The target is a rhodanese-related sulfurtransferase from Ferrimonas.

Target sequence: MKTRVFLMLASVVLPTMVNATEAPRTPSKAELLAQLEAKYATKPEKISLREAHGIWQQGDALFFDVNTPELWEDGRVPGAVFFNVADWQALLPEDKEQLMVFYCANRMCLASDYAAEAVWEMGYTNIKLMPDGIYNWRRDGYPYENDEKLASKQNQ

Starting binder: MDRERRRLLRIFLRFFLRFMLQMEEFAEYRRENGGGDDDDDYYFYYSQNMRFLLNMFRAFIKQ

Structure prediction before any mutation:
């Protein structure tokens, strides 16, 4: 059976080819996104609206609003600081243990996640995210401030 | 460029990549499910998230 010599050579080549193709595959876009997010999976801590409202009532936390100017003017947590500015690092407290709560519009707004994560990477240790944001804060009936309400009070 | 500025730049670039991937996944989901008036919400949140990322980047290039 003289043609069987070629089959033996092909068999040797196939195992080598299979081993070369078993190198780690390129991750999918979803896998890459999960890898990029893994650092922030548990920190900064995400809190409920109820917990955030309790913190707000204590009066010793900084609330940072990461909304656009238009949303800020329409409704914000009373006493919040507008964070969506070019010089946002100047807004940070000297005390890196100061309790800070970051929020924006709702769970589709990722800007507050990025802000809180960046501040956490700068060494701040007491940071909370309120991912439900100002839209759900207002829908749950919590107090809010806006430019129209503030102007009405000053004119009284 | 000092160590802190390089670190913050790497953070920004990571967030920018995450943002692009997240918005691409959302856009694909909307296309596969018919699209429609939800496009206004997509572009609204795209704009809102991008405006903050650009502000974060500006902080890194100022001296």

Every structure and binding effect here is computed, not measured.

## Round 1: R18V+Q48R

The binder's Arg18 pairs with target Glu117 and lies against Leu33, Leu36, Glu37 and Tyr114; its Gln48 hydrogen-bonds to Asn67 and touches Thr68 and Cys109. What does R18V+Q48R do to binding?

It sharply impairs predicted binding, leaving no reliable pose. Valine cannot form the salt bridge, and arginine may crowd position 48, but either could be responsible. The starting design remains the incumbent.

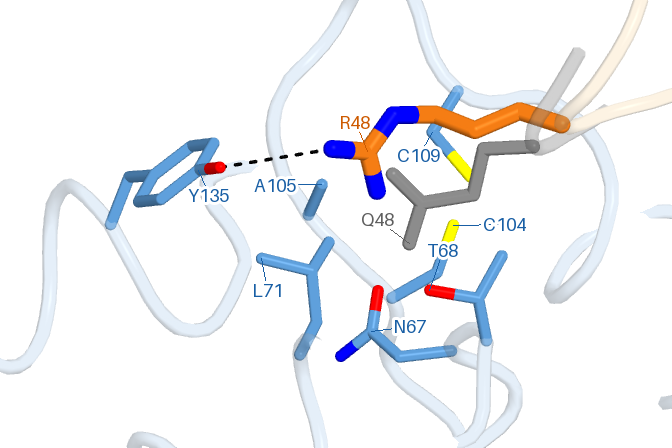
Q48R near target Asn67, Thr68 and Cys109, with the old side chain gray, the new one orange and target residues blue. The close-ups each come from a single predicted structure, whose polar contacts are dashed; only those that persist from model to model count as bonds in the text.

## Round 2: Y45F+A59N

Binder Tyr45 hydrogen-bonds to target Asn106 and rests on Met108 and Cys109, while Ala59 meets Trp88. Is binding lower or higher after Y45F+A59N?

Higher, by prediction, and both replacements are kept. Phe45 gives up the hydrogen bond but adds target Ala105 to its neighbors, suggesting that the ring matters more than the hydroxyl. Asn59 only grazes Ala86. Their contributions cannot be separated.

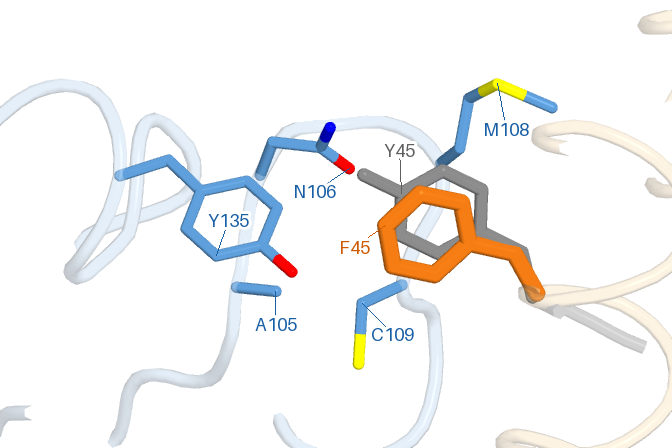
Y45F with target Ala105, Asn106, Met108, Cys109 and Tyr135.

## Round 3: I11V+R14I

Binder Ile11 leans on target Glu121; Arg14 forms a salt bridge with that glutamate and touches Tyr40. If the incumbent acquires I11V+R14I, which way does binding move?

Upward, the prediction says, and both carry forward. Val11 still meets target Glu121, and Ile14 settles against Leu36. Nonpolar packing here may be worth more than an exposed salt bridge.

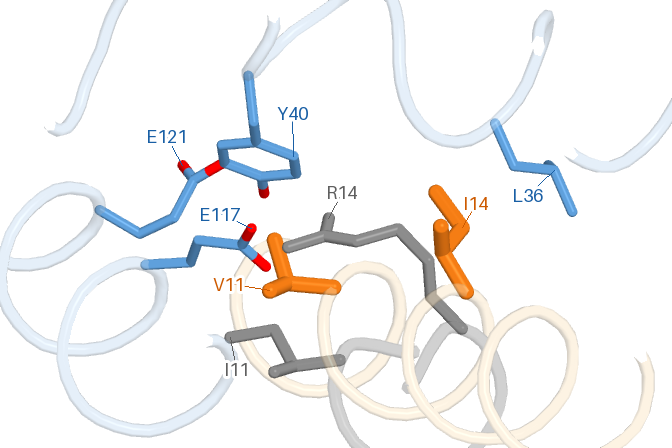
R14I and I11V with target Leu36, Tyr40, Glu117 and Glu121.

## Round 4: D41E

Asp41, in the binder's second helix, just brushes target Met108. What does D41E do to binding?

It enhances predicted binding and joins the incumbent. Glu41 lightly touches target Asn106 as well as Met108, which hardly explains the gain. Glutamate's greater preference for helices may contribute.

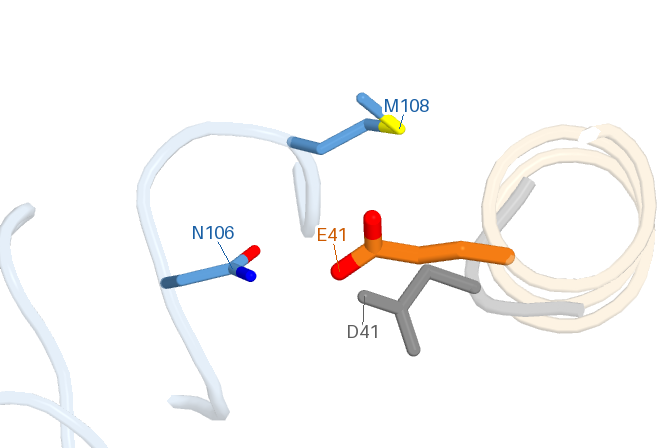
D41E beside target Asn106 and Met108.

## Round 5: R10E+D38G+N55M

Binder Arg10 and loop residue Asp38 have no stable target contacts; Asn55 hydrogen-bonds to the backbone of target Val85. Is binding lower or higher after R10E+D38G+N55M?

Neither; predicted binding is essentially the same, and the incumbent stays. Glu10 pairs with target Lys39, hydrogen-bonds to Tyr40 and touches Leu36. Met55 covers Asn84, Val85 and Ala86, while Gly38 makes no lasting contact. Losses may offset these gains, as binder Phe15 leaves target Tyr40 and Ala118.

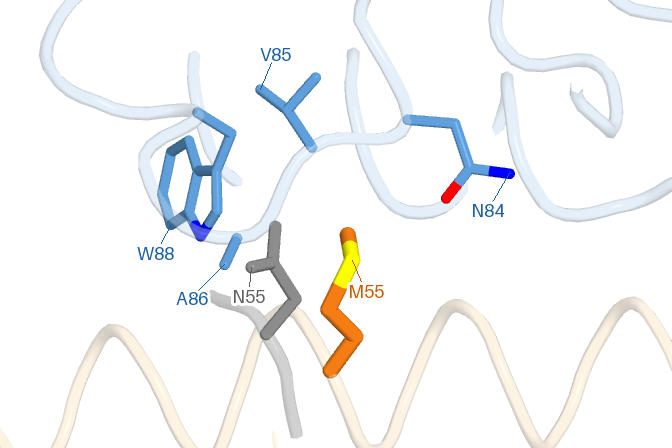
N55M with target Asn84, Val85, Ala86 and Trp88.

## Round 6: Y46H+N55M

Binder Tyr46 has no regular partner, and Asn55 bonds to target Val85's backbone. Which way would binding move with Y46H+N55M?

Probably nowhere; the prediction stays flat and neither is kept. His46 also finds no partner, and Met55 again covers target Asn84 through Ala86. Trading the hydrogen bond for packing looks roughly even.

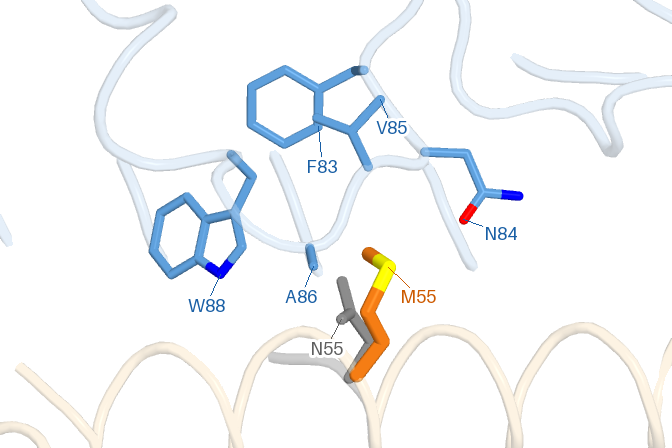
N55M beside target Phe83, Asn84, Val85, Ala86 and Trp88.

## Round 7: N49M+N55F

Binder Asn49 hydrogen-bonds to the target backbone at Met108, Leu110 and Ala111, and Asn55 does so at Val85. What does N49M+N55F do to binding?

It severely impairs predicted binding, with no trustworthy pose, and is dropped. Methionine may be too bulky so near the target backbone, or phenylalanine too rigid for a site that accepts flexible methionine.

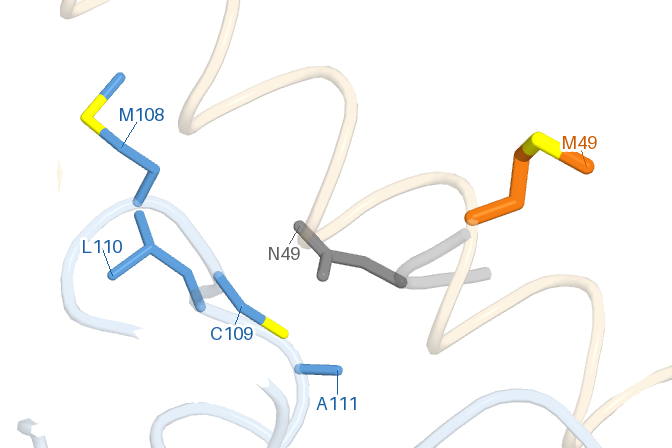
N49M with target Met108, Cys109, Leu110 and Ala111.

## Round 8: F15A

Phe15, in the binder's first helix, sits among target Tyr40, Tyr114, Glu117 and Ala118. Is binding lower or higher after F15A?

Much lower in the prediction, so Phe15 stays. Of those neighbors, alanine reaches only Tyr114. This lone replacement shows that the phenylalanine matters, probably because its ring fills space that a methyl group leaves empty.

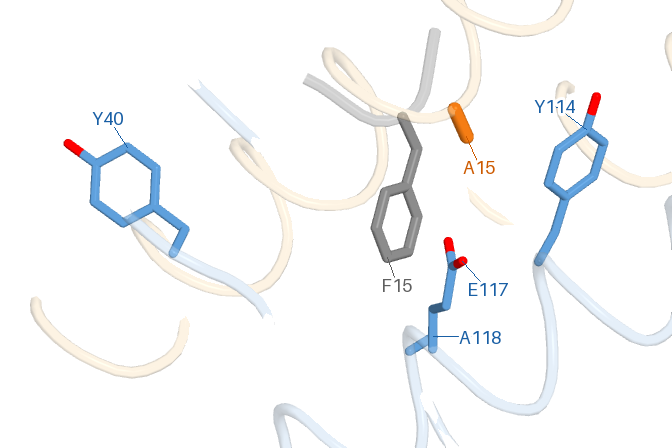
F15A with target Tyr40, Tyr114, Glu117 and Ala118.

## Round 9: R10E+Y42R+N55M

Binder Arg10 lacks a stable partner, Tyr42 skims target Met108, and Asn55 bonds to Val85's backbone. If the incumbent acquires R10E+Y42R+N55M, where does binding go?

Upward, as modelled, and all three carry forward. Glu10 engages target Leu36, Lys39 and Tyr40, its negative charge suiting the lysine, and Met55 covers Asn84 through Ala86. Both also did so in round 5, which included D38G instead of Y42R. Arg42 only skims Met108, so the contacts do not explain the difference.

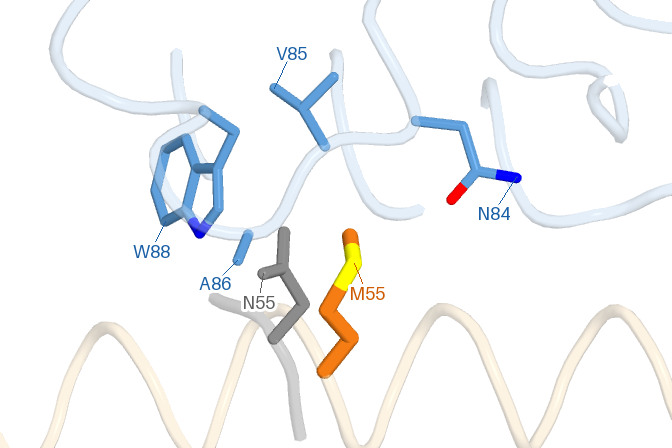
N55M against target Asn84, Val85, Ala86 and Trp88.

## Round 10: L21I+Q22L+Y46H

Binder Leu21 rests on target Lys29, Ala30 and Leu33, Gln22 grazes Leu110, and Tyr46 has no regular partner. What does L21I+Q22L+Y46H do to binding?

It leaves predicted binding about unchanged, and the incumbent stands. Ile21 keeps target Lys29 and Ala30 but loses Leu33, Leu22 still only grazes Leu110, and His46 remains unengaged. These peripheral positions seem tolerant.

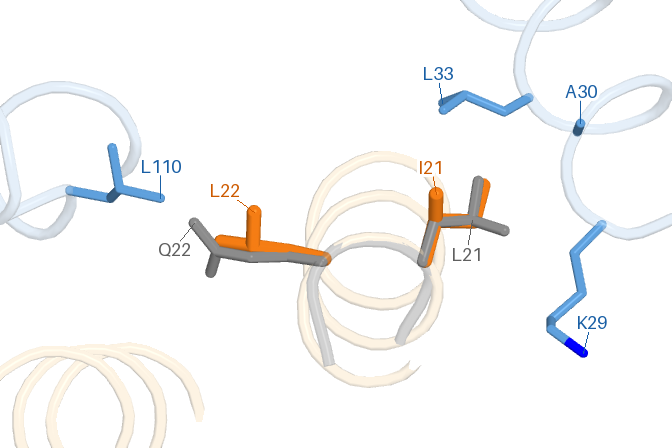
L21I and Q22L with target Lys29, Ala30, Leu33 and Leu110.

## Round 11: N49A+Q63S

Binder Asn49 touches target Cys109 and bonds to the backbone of Met108 and Leu110; terminal Gln63 meets Gln89. Is binding lower or higher after N49A+Q63S?

Essentially the same, by prediction, and neither is adopted. Ala49 rests on target Leu110 without the hydrogen bonds, and Ser63 scarcely reaches Gln89. Those bonds appear dispensable, which favors crowding as the explanation for round 7.

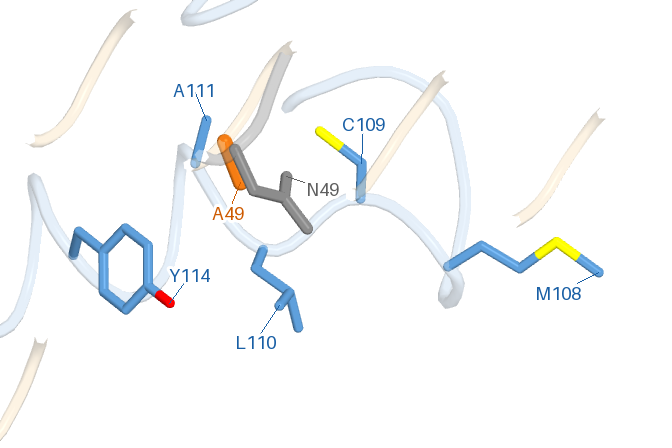
N49A with target Met108, Cys109, Leu110, Ala111 and Tyr114.

## Round 12: F16Q+F44W

Neither Phe16 nor Phe44 of the incumbent touches the target consistently. Which way would binding move with F16Q+F44W?

Steeply downward in the prediction, so both are discarded. Trp44 reaches target Thr68 and Leu71, and Gln16 stays unengaged, but binder Arg7 and Leu8 lose hold of target Glu121. The replacements may disturb how the binder's helices sit together, though the contacts do not establish this.

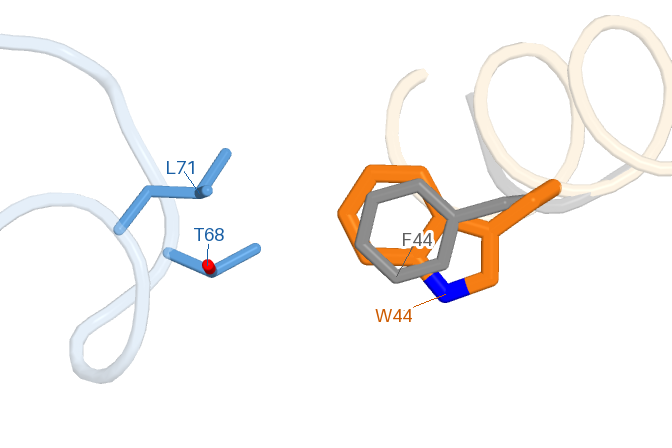
F44W with target Thr68 and Leu71.

## Round 13: R18Y+F19K

Binder Arg18 forms salt bridges with target Glu37 and Glu117, touches Leu33 and lies near the like-charged Lys43. Phe19 brushes Tyr114. What does R18Y+F19K do to binding?

It greatly impairs predicted binding, yields no dependable pose and is rejected. As in round 1, losing the positive charge at binder position 18 is a plausible cause, though lysine at 19 could also disrupt nonpolar packing.

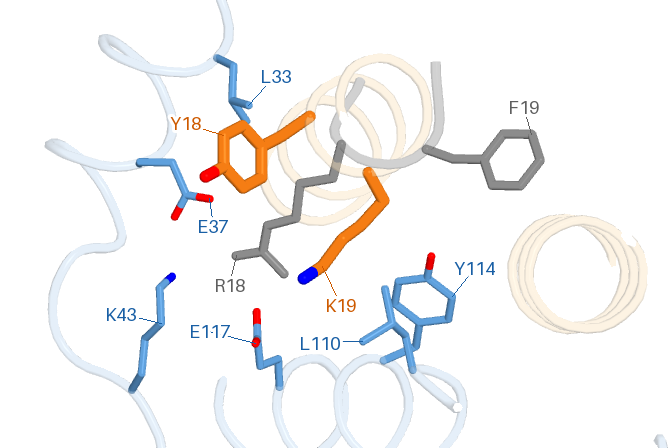
R18Y and F19K laid onto the earlier design's pose, near target Glu37, Lys43, Tyr114 and Glu117.

## Round 14: N49A+L53I

Binder Asn49 bonds to the target backbone at Met108 and Leu110, and Leu53 lies against Tyr114. Is binding lower or higher after N49A+L53I?

Lower, as computed, so the incumbent stays. Ala49 and Ile53 both touch target Tyr114, but binder Phe52 and Met56 lose it. Since N49A was tolerated in round 11, suspicion falls on isoleucine's branched shape, alone or combined with the alanine.

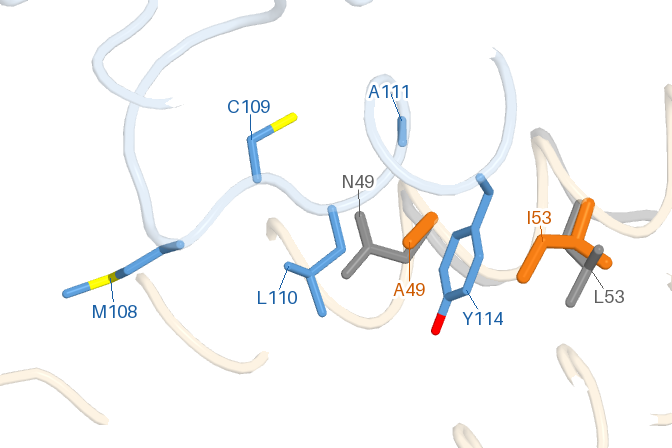
N49A and L53I with target Met108, Cys109, Leu110, Ala111 and Tyr114.

## Round 15: F15L+M23Q

Binder Phe15 contacts target Tyr114, Glu117 and Ala118; Met23 has no stable partner. If the incumbent acquires F15L+M23Q, where does binding go?

Far downward, by prediction, and neither is kept. Leu15 retains target Tyr114 and Glu117 but misses Ala118, while Gln23 stays unengaged. Together with round 8, this suggests that the site needs the full ring, although M23Q may share the cost.

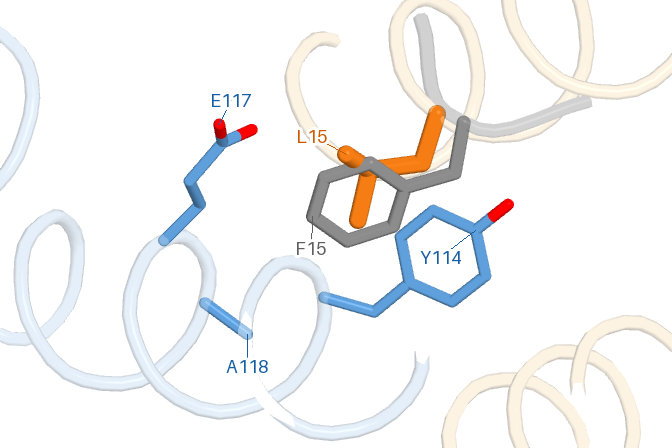
F15L with target Tyr114, Glu117 and Ala118.

## Round 16: R18E+F60G

Binder Arg18 bridges target Glu37 and Glu117, and Phe60 grazes Gln89. What does R18E+F60G do to binding?

It strongly impairs predicted binding and is set aside. Glu18 still touches target Leu33, but the salt bridges vanish and it faces the like-charged Glu37, probably causing repulsion. Gly60 barely reaches Trp88 and Gln89 and may also loosen the binder's helix.

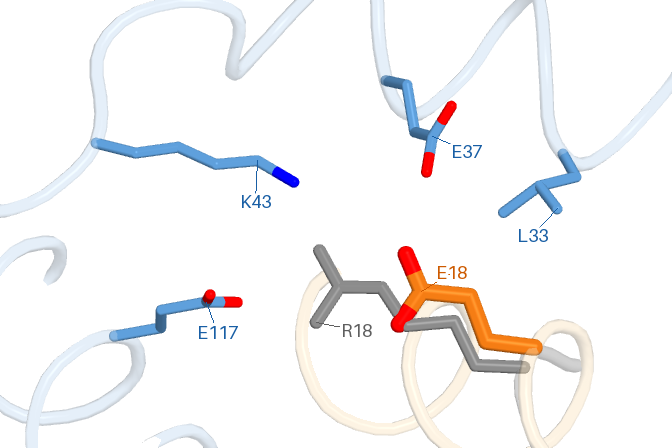
R18E with target Leu33, Glu37, Lys43 and Glu117.

## The resulting design

The round 9 design is the best overall, with a confidently modelled interface and far better predicted binding than the start. It carries R10E+I11V+R14I+D41E+Y42R+Y45F+N55M+A59N.

Final binder: MDRERRRLLEVFLIFFLRFMLQMEEFAEYRRENGGGDDDDERYFFYSQNMRFLLMMFRNFIKQ

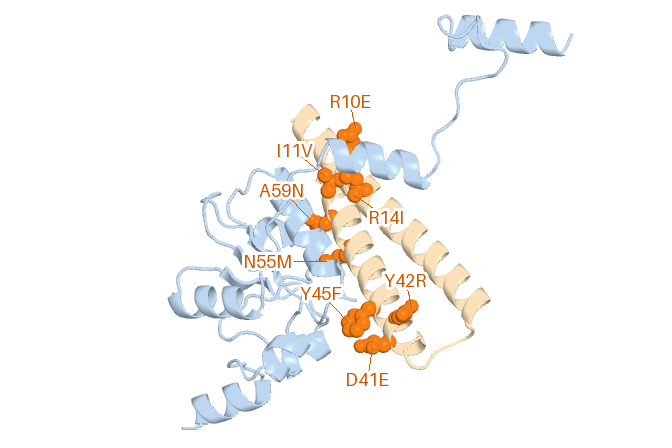
The whole final complex, with the target pale blue, the binder pale orange and side chains that differ from the start as orange spheres.

## What this target wants

On the binder's first helix, the predictions favor phenylalanine at 15, against target Tyr114, Glu117 and Ala118. They also favor arginine at 18, between Glu37 and Glu117, although it is never replaced alone. Nonpolar residues at 11 and 14 suit target Tyr40 and Leu36, and glutamate at 10 complements Lys39.

On the second helix, they favor glutamate at 41, phenylalanine at 45 against target Ala105 through Cys109, a small residue at 49 and leucine at 53 against Tyr114. Met55 and Asn59 fit beside target Ala86. Binder Phe52 and Met56 pack around target Tyr114 and Ala115, but their importance is untested.

The predictions argue against shrinking binder position 15, removing or reversing the charge at 18, and adding bulk at 49 and 55 together. Even residues with no steady target contact, such as Phe16 and Phe44, call for caution.